Q: How can a nanobody grip a mostly helical site where greasy side chains lie among charged and polar ones?

A: It must cover the greasy patches while leaving the polar groups with partners or water. Our target is a DUF4398 domain-containing protein from Pseudomonas. All structures and outcomes here are computed, with none measured experimentally.

Q: The target sequence is: MNIQRITSRARFSVGTLVIAAALSACAGAPIPDQQVSLSKDVVNRAVSAEAPQYAPLEMQAAQDKMFLIERALGEKNYPQARLLAEQIEVDANLAERKARTLK

The starting nanobody, our first baseline, is: EVQLVESGGGLVQPGGSLRLSCTTSTSLSNILYVGWYRQAPGKQRELVASILKNGKTSYADSMKGRFTISRDNARNTVFLEMNNLTTEDTAVYYCNAWVKLRSGLILNYWGQGTQVTVSS

The two are predicted to dock like this:
Amino acid sequence: MNIQRITSRARFSVGTLVIAAALSACAGAPIPDQQVSLSKDVVNRAVSAEAPQYAPLEMQAAQDKMFLIERALGEKNYPQARLLAEQIEVDANLAERKARTLK
Amino acid sequence: EVQLVESGGGLVQPGGSLRLSCTTSTSLSNILYVGWYRQAPGKQRELVASILKNGKTSYADSMKGRFTISRDNARNTVFLEMNNLTTEDTAVYYCNAWVKLRSGLILNYWGQGTQVTVSS
């Protein structure tokens, strides 16, 4: 009983804590103005390094996420907008590195 | 919404020349990159030439010396001068532009393409 109760309480408590923590993180997340602005700057830098010709897949992925950011911001889904901004930075930085290497 | 319109394609004899135009619906000052691409039947789309906002140009190795990319900011137009054409240059030619919108978004746009046919 105690092992099964501890396991059941831990599984339900872990599940509840995860849900509560996720909701709390989402509700407490600030408007990601600086992260979104940085993501746009990184894409600009990648384009200026000719990434559209040397890293077209990475650049397309970054652009697709830029469309999604606009939707997330319009819906006030700030945790999602921040996540997308971070993902754009990864894609655009990789694209810039590939462009500088492959030239 | 940004629109790109290619023109200047057509039928030309081997050794001939064509000038393609890509006219944009926005000022070229908003455009970070313009690339000319081509796609021949059964082949993948490939870069031909590109020009950055700062005027830096780049060319695919096989195009160097024959093709020239340039722009006219007053007409919102980017050109591709193609000289000494061969049948291997037969393709649909597309312009692609990466545009910085007023929102700060950076999006890319494609034209509908213009056919270039080099017939022997």
């Amino acid at each position: 009983m105690n092992i099964q109760r501890i396991t059941s309480r831990a599984r339900f408590s872990v599940g509840t804590l995860v849900i509560a923590a996720a909701l709390s993180a989402c509700a407490g997340a600030p408007i990601p103005d600086q992260q979104v602005s940085l993501s746009k700057d990184v894409v600009n830098r990648a384009v200026s390094a000719e990434a559209p010709q040397y890293a077209p897949l990475e650049m397309q992925a970054a652009q697709d996420k830029m469309f999604l950011i606009e939707r997330a911001l319009g819906e006030k889904n700030y945790p999602q907008a921040r996540l997308l901004a971070e993902q754009i930075e990864v894609d655009a930085n990789l694209a810039e590195r590939k462009a500088r290497t492959l030239k | 919404e940004v629109q790109l319109v290619e023109s200047g394609g057509g039928l030309v004899q081997p050794g001939g020349s064509l000038r393609l135009s890509c006219t944009t619906s926005t000022s070229l000052s908003n455009i970070l990159y313009v690339g000319w691409y081509r796609q021949a039947p059964g082949k993948q789309r490939e870069l031909v030439a590109s020009i950055l906002k700062n005027g830096k140009t780049s060319y695919a190795d096989s195009m160097k010396g024959r093709f020239t990319i340039s722009r006219d900011n007053a007409r919102n137009t980017v050109f591709l001068e193609m000289n000494n054409l061969t049948t291997e240059d037969t393709a649909v030619y597309y312009c692609n532009a990466w545009v910085k919108l007023r929102s700060g978004l950076i999006l890319n746009y494609w034209g509908q393409g213009t056919q270039v046919t080099v017939s022997s």

Numbering runs sequentially along each chain, and mutations are always the binder's. Does W98I, in CDR3, favour binding or disfavour it?

A: It is predicted to disfavour it. Trp98 lies against target Val47, Pro52, Met59 and Gln63. The smaller isoleucine misses Met59, and binder Ser50 loses its hydrogen bond to target Gln53. The broad ring probably fills this space better.

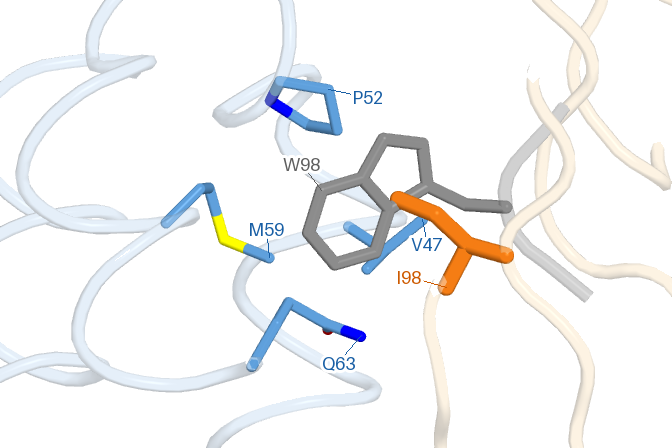
W98I beside target Val47, Pro52, Met59 and Gln63, with the old side chain gray, the new orange and the target blue. Dashes in these pictures mark polar contacts in a single prediction; the text counts only contacts that most of the models share.

Q: If built, would Y33M, in CDR1, beat the baseline?

A: Probably not; it is predicted to fall far short. Methionine touches target Val47 and Pro52 just as tyrosine does, but hydrogen bonds from binder Ser50 to target Gln53 and binder Asn108 to target Gln63 disappear. The ring may help position those partners.

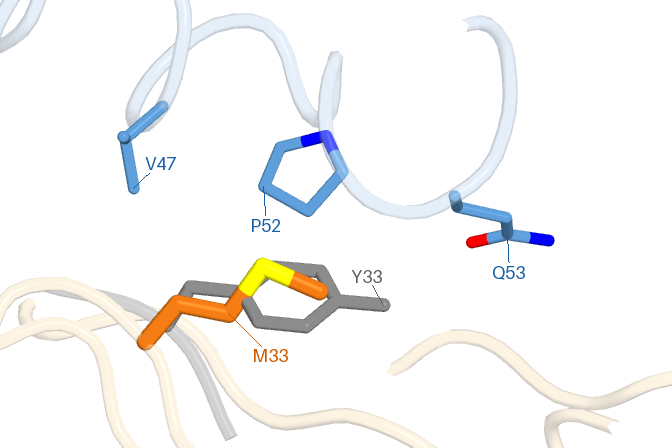
Y33M with target Val47, Pro52 and Gln53.

Q: Would S58G, in CDR2, be worth keeping?

A: No, predicted binding declines. Ser58 hydrogen-bonds to target Glu50, whereas glycine has no hydroxyl to offer the carboxylate and hardly reaches it.

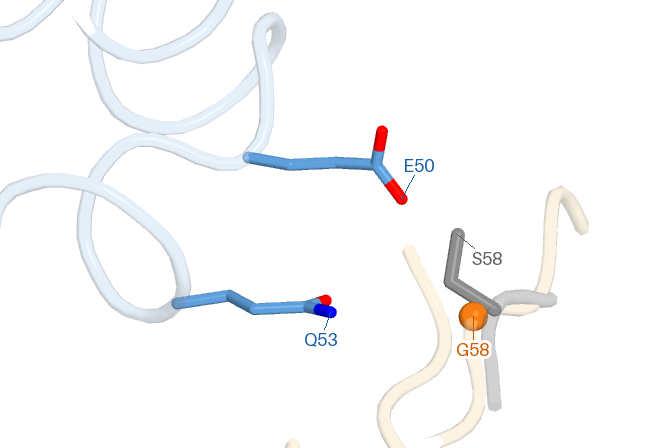
S58G with target Glu50 and Gln53.

Q: Does S58Y bring stronger binding?

A: No, modelled binding weakens sharply. Tyrosine rests on target Gln53 instead of bonding to Glu50, and binder Asn108 loses a hydrogen bond to target Gln63. The hydroxyl apparently needs serine's short reach.

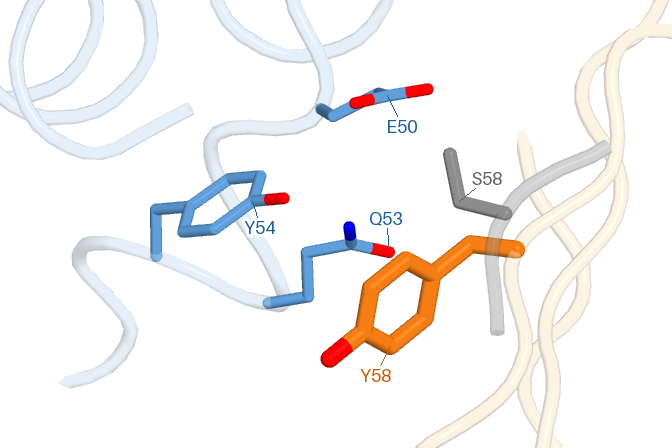
S58Y with target Glu50, Gln53 and Tyr54.

Q: Would you keep or drop L32I/G104I?

A: Drop it; predicted binding suffers badly. In CDR1, Ile32 retains leucine's contacts with target Asn44 and Val47. In CDR3, Gly104 only grazes target Lys40, while Ile104 reaches Val36. However, hydrogen bonds to target Gln53 and Gln63 vanish. Branched side chains may strain the loops, though neither mutation can be blamed individually.

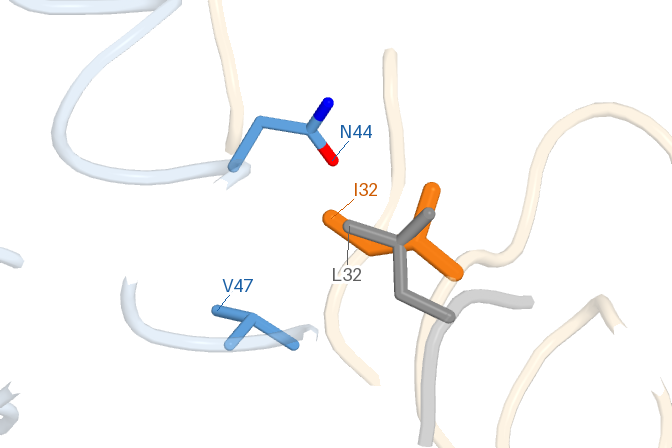
L32I with target Asn44 and Val47.

Q: Does Y33T/L105F help or hinder binding?

A: Neither, the prediction suggests, so the baseline stays. Thr33 keeps target Val47 but loses Pro52. In CDR3, Leu105 touches target Met66 and Glu70, and phenylalanine adds Val36, Lys40, Ile69 and Leu73. A gain there may offset a loss at position 33.

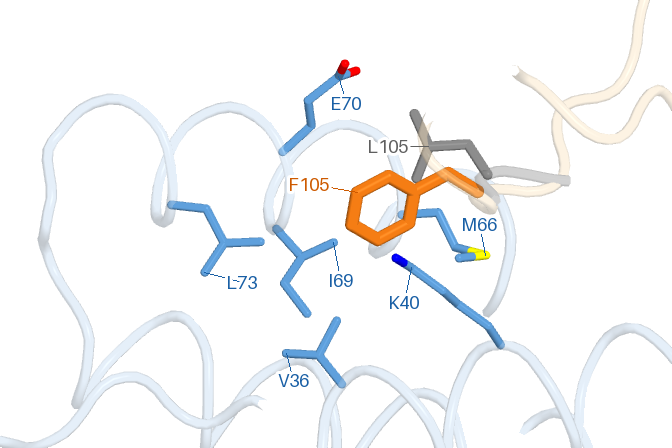
L105F with target Val36, Lys40, Met66, Ile69, Glu70 and Leu73.

Q: Would an I106S candidate, changed in CDR3, outdo the baseline?

A: Probably not; it is expected to bind far worse. Ile106 sits against target Val43 and Asn44. Serine hydrogen-bonds to Asn44 but abandons Val43, and binder Asn108 loosens its hold on target Gln63. The polar bond seems a poor exchange for hydrophobic packing.

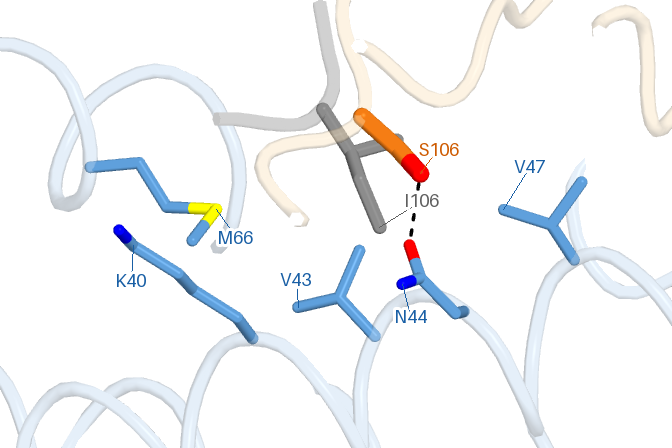
I106S with target Lys40, Val43, Asn44, Val47 and Met66.

Q: Is L107F, next along that loop, worth adopting?

A: Yes, predicted binding improves, and it becomes the baseline. Phenylalanine preserves leucine's contacts with target Gln63 and Phe67 and adds Met66. Its larger face plausibly covers more of this greasy stretch of helix.

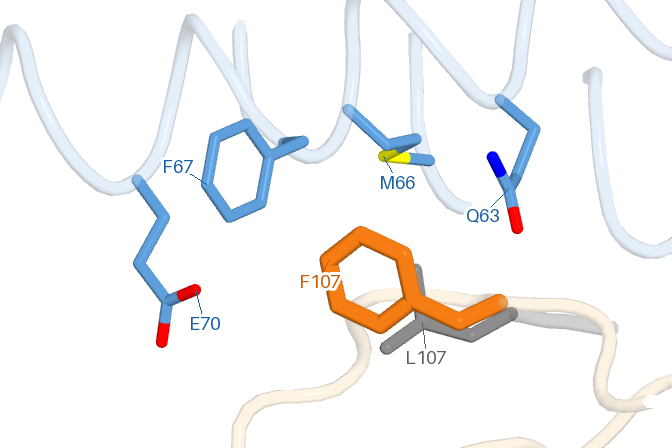
L107F with target Gln63, Met66, Phe67 and Glu70.

Q: Does F107A/N108L strengthen binding further?

A: No, computed binding is much weaker. Ala107 gives up target Met66 and Phe67 and scarcely meets Gln63. Leu108 touches Gln63 without asparagine's backbone and side-chain hydrogen bonds. Either loss, or both, could be responsible.

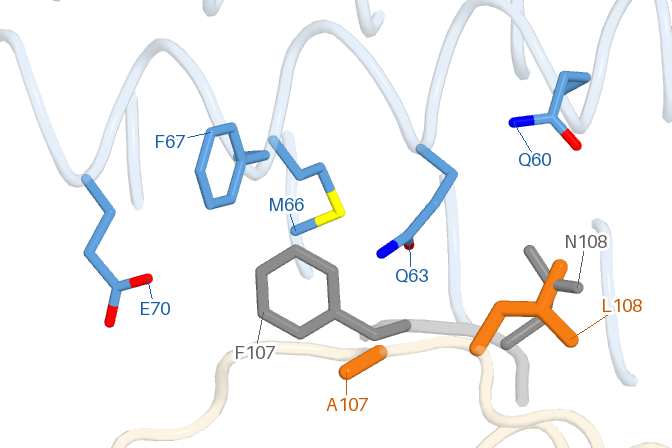
F107A/N108L with target Gln60, Gln63, Met66, Phe67 and Glu70.

Q: Keep or drop L105F/F107G?

A: Keep it as the new baseline; predicted binding improves. Phe105 adds target Val36 and Ile69 to the Lys40, Met66 and Glu70 that leucine now touches. Gly107 surrenders the ring's packing and only brushes target Gln63. Binder Tyr33 gains a hydrogen bond to target Gln53, while binder Asn108 loses one to Gln63. Glycine may let the loop settle around Phe105, but the credit belongs to the pair.

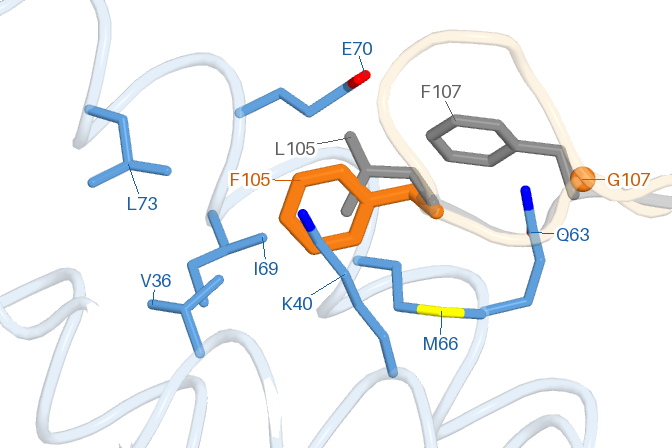
L105F/F107G with target Val36, Lys40, Gln63, Met66, Ile69, Glu70 and Leu73.

Q: Is L32K/L52T favourable or unfavourable for binding?

A: Strongly unfavourable, by prediction. Lys32 still touches target Val47 and now hydrogen-bonds to Asn44. In CDR2, Thr52 keeps leucine's contact with target Glu50 but loses Ser48. Binder Tyr33 also loses its bond to target Gln53. Both positions become more polar, which may suit this surface poorly, though their effects cannot be separated.

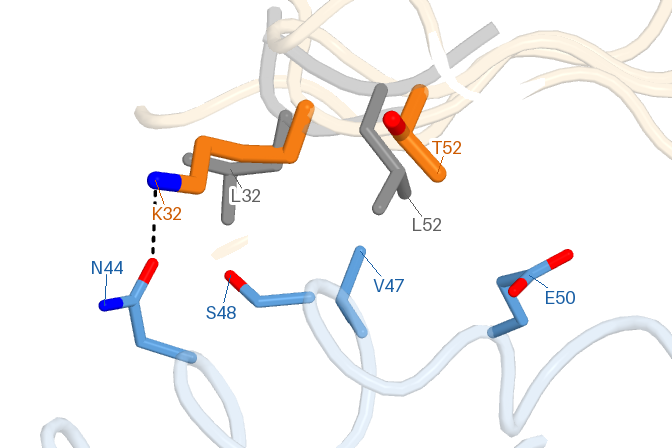
L32K/L52T with target Asn44, Val47, Ser48 and Glu50.

Q: Would F105P/I106V bind better than the baseline?

A: Probably not; it is predicted to do far worse, with no reliable bound arrangement from which to read new contacts. Phe105 and Ile106 together cover a patch including target Val36, Val43, Met66 and Ile69. Both replacements are smaller, and proline may also distort the loop.

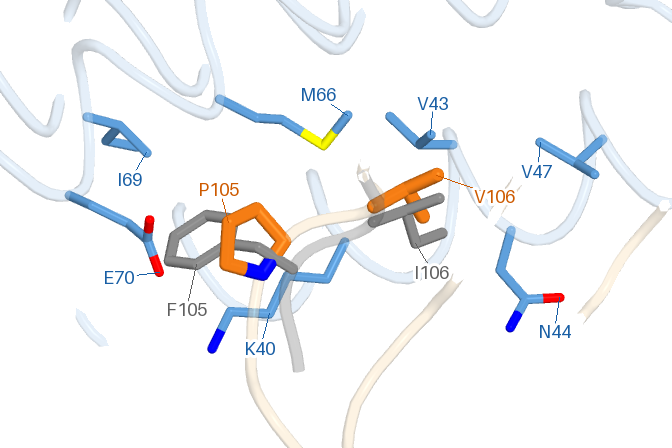
F105P/I106V laid onto the earlier design's pose, with target Lys40, Val43, Asn44, Val47, Met66, Ile69 and Glu70.

Q: Would K56R/F105L be worth taking forward?

A: Not especially; predicted binding barely changes, and the baseline stands. In CDR2, Arg56 loses lysine's salt bridge to target Glu50 and remains near the like-charged target Lys103. Leu105 lets go of target Val36, Lys40 and Ile69, retains Met66 and Glu70, and picks up Phe67. Neither the salt bridge nor the ring appears indispensable.

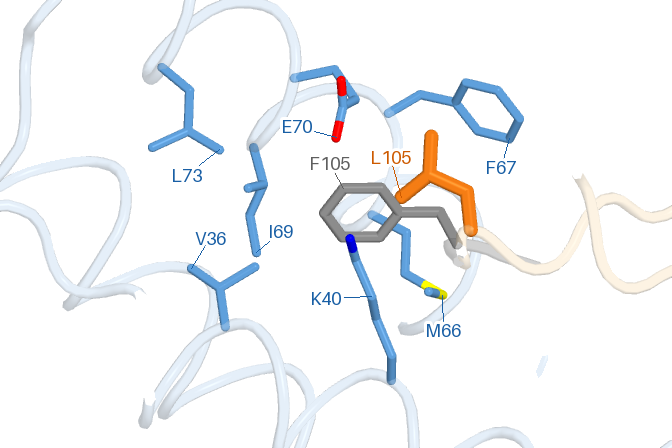
F105L with target Val36, Lys40, Met66, Phe67, Ile69, Glu70 and Leu73.

Q: Does G104R tighten binding?

A: No, predicted binding falls steeply. Arginine, like glycine, hardly touches target Lys40, so the contacts leave this unexplained. The loop may need a backbone shape that glycine allows, which would also fit the Ile104 candidate.

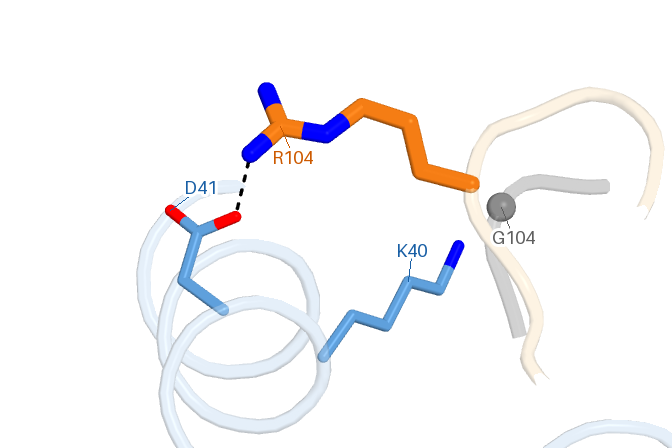
G104R with target Lys40 and Asp41.

Q: Would you retain F105L/I106T or discard it?

A: Discard it; modelled binding suffers greatly. Leu105 loses target Val36 and Ile69, while Thr106 keeps Val43 but loses Asn44 and Met66. The bond from binder Tyr33 to target Gln53 also goes. Since Leu105 is tolerated alongside Arg56, the smaller, polar threonine is the likelier cause.

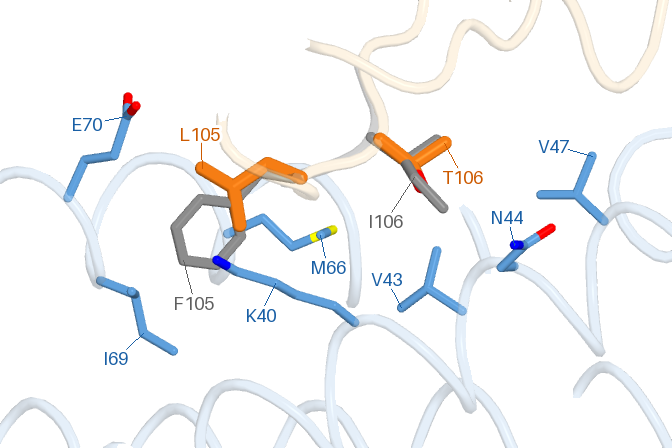
F105L/I106T with target Lys40, Val43, Asn44, Val47, Met66, Ile69 and Glu70.

Q: Does Y33K work for binding or against it?

A: Heavily against it, in the prediction. Tyr33 lies on target Val47, Pro52 and Gln53 and hydrogen-bonds to Gln53. Lysine keeps only Val47, and binder Ser50 loses its own Gln53 bond. A flexible, charged chain seems a poor substitute for the ring.

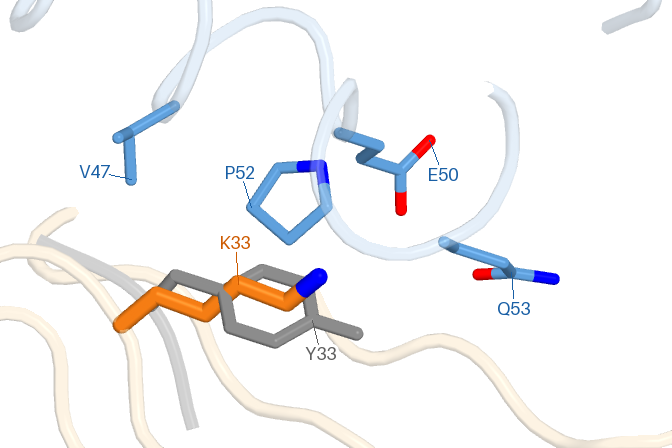
Y33K with target Val47, Glu50, Pro52 and Gln53.

Q: If made, would Y33L/F105V surpass the baseline?

A: Probably not; predicted binding is far weaker. Leu33 keeps target Val47 and Pro52 but loses Gln53. Val105 touches only target Lys40, leaving Val36, Met66, Ile69 and Glu70 behind. Both losses may contribute.

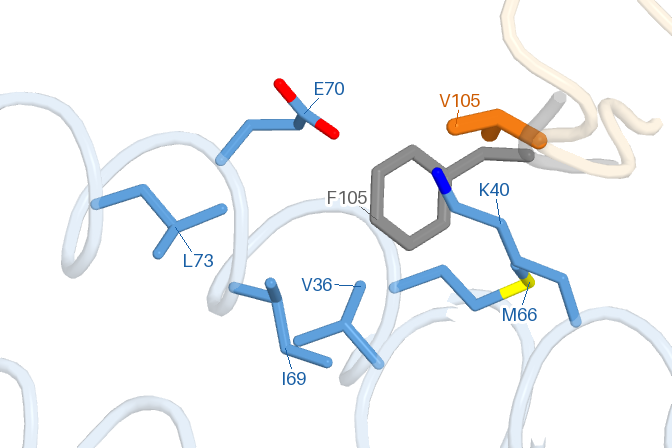
F105V with target Val36, Lys40, Met66, Ile69, Glu70 and Leu73.

Q: Which design comes out best overall?

A: The one carrying L105F/L107G relative to the start, reached by way of Phe107. It is predicted to bind far better than the starting nanobody, with a confidently modelled interface.

Its sequence is: EVQLVESGGGLVQPGGSLRLSCTTSTSLSNILYVGWYRQAPGKQRELVASILKNGKTSYADSMKGRFTISRDNARNTVFLEMNNLTTEDTAVYYCNAWVKLRSGFIGNYWGQGTQVTVSS

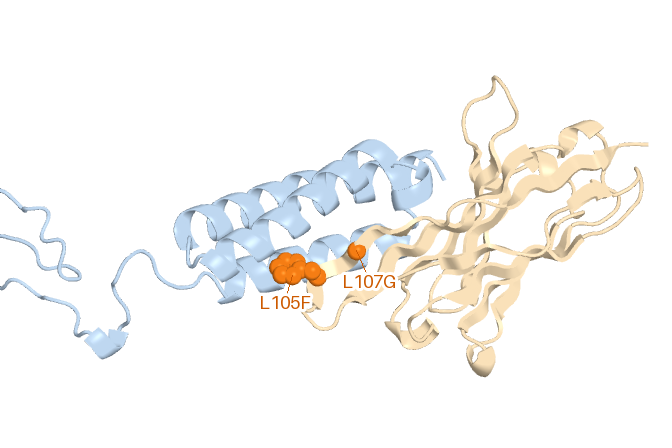
The whole final complex, with the target pale blue, the binder pale orange and side chains that differ from the start as orange spheres.

Q: So what does this target want from a binder?

A: The predictions favour large hydrophobic side chains in CDR3: Trp98 over target Val47, Pro52 and Met59, Ile106 against target Val43 and Met66, and Phe105 reaching target Val36 and Ile69. Leucine can also serve at 105, and with Phe105 present, glycine suffices at 107.

They also favour precisely placed hydroxyls, with binder Tyr33 and Ser50 bonding to target Gln53 and binder Ser58 to target Glu50. Binder Leu32, Leu52 and Asn108 look worth preserving, though each is replaced only in a pair.

They argue against small polar residues at 106, proline or valine at 105, bulk at 104, glycine or tyrosine at 58, and methionine or lysine at 33. A new hydrogen bond is no reason to give up good packing.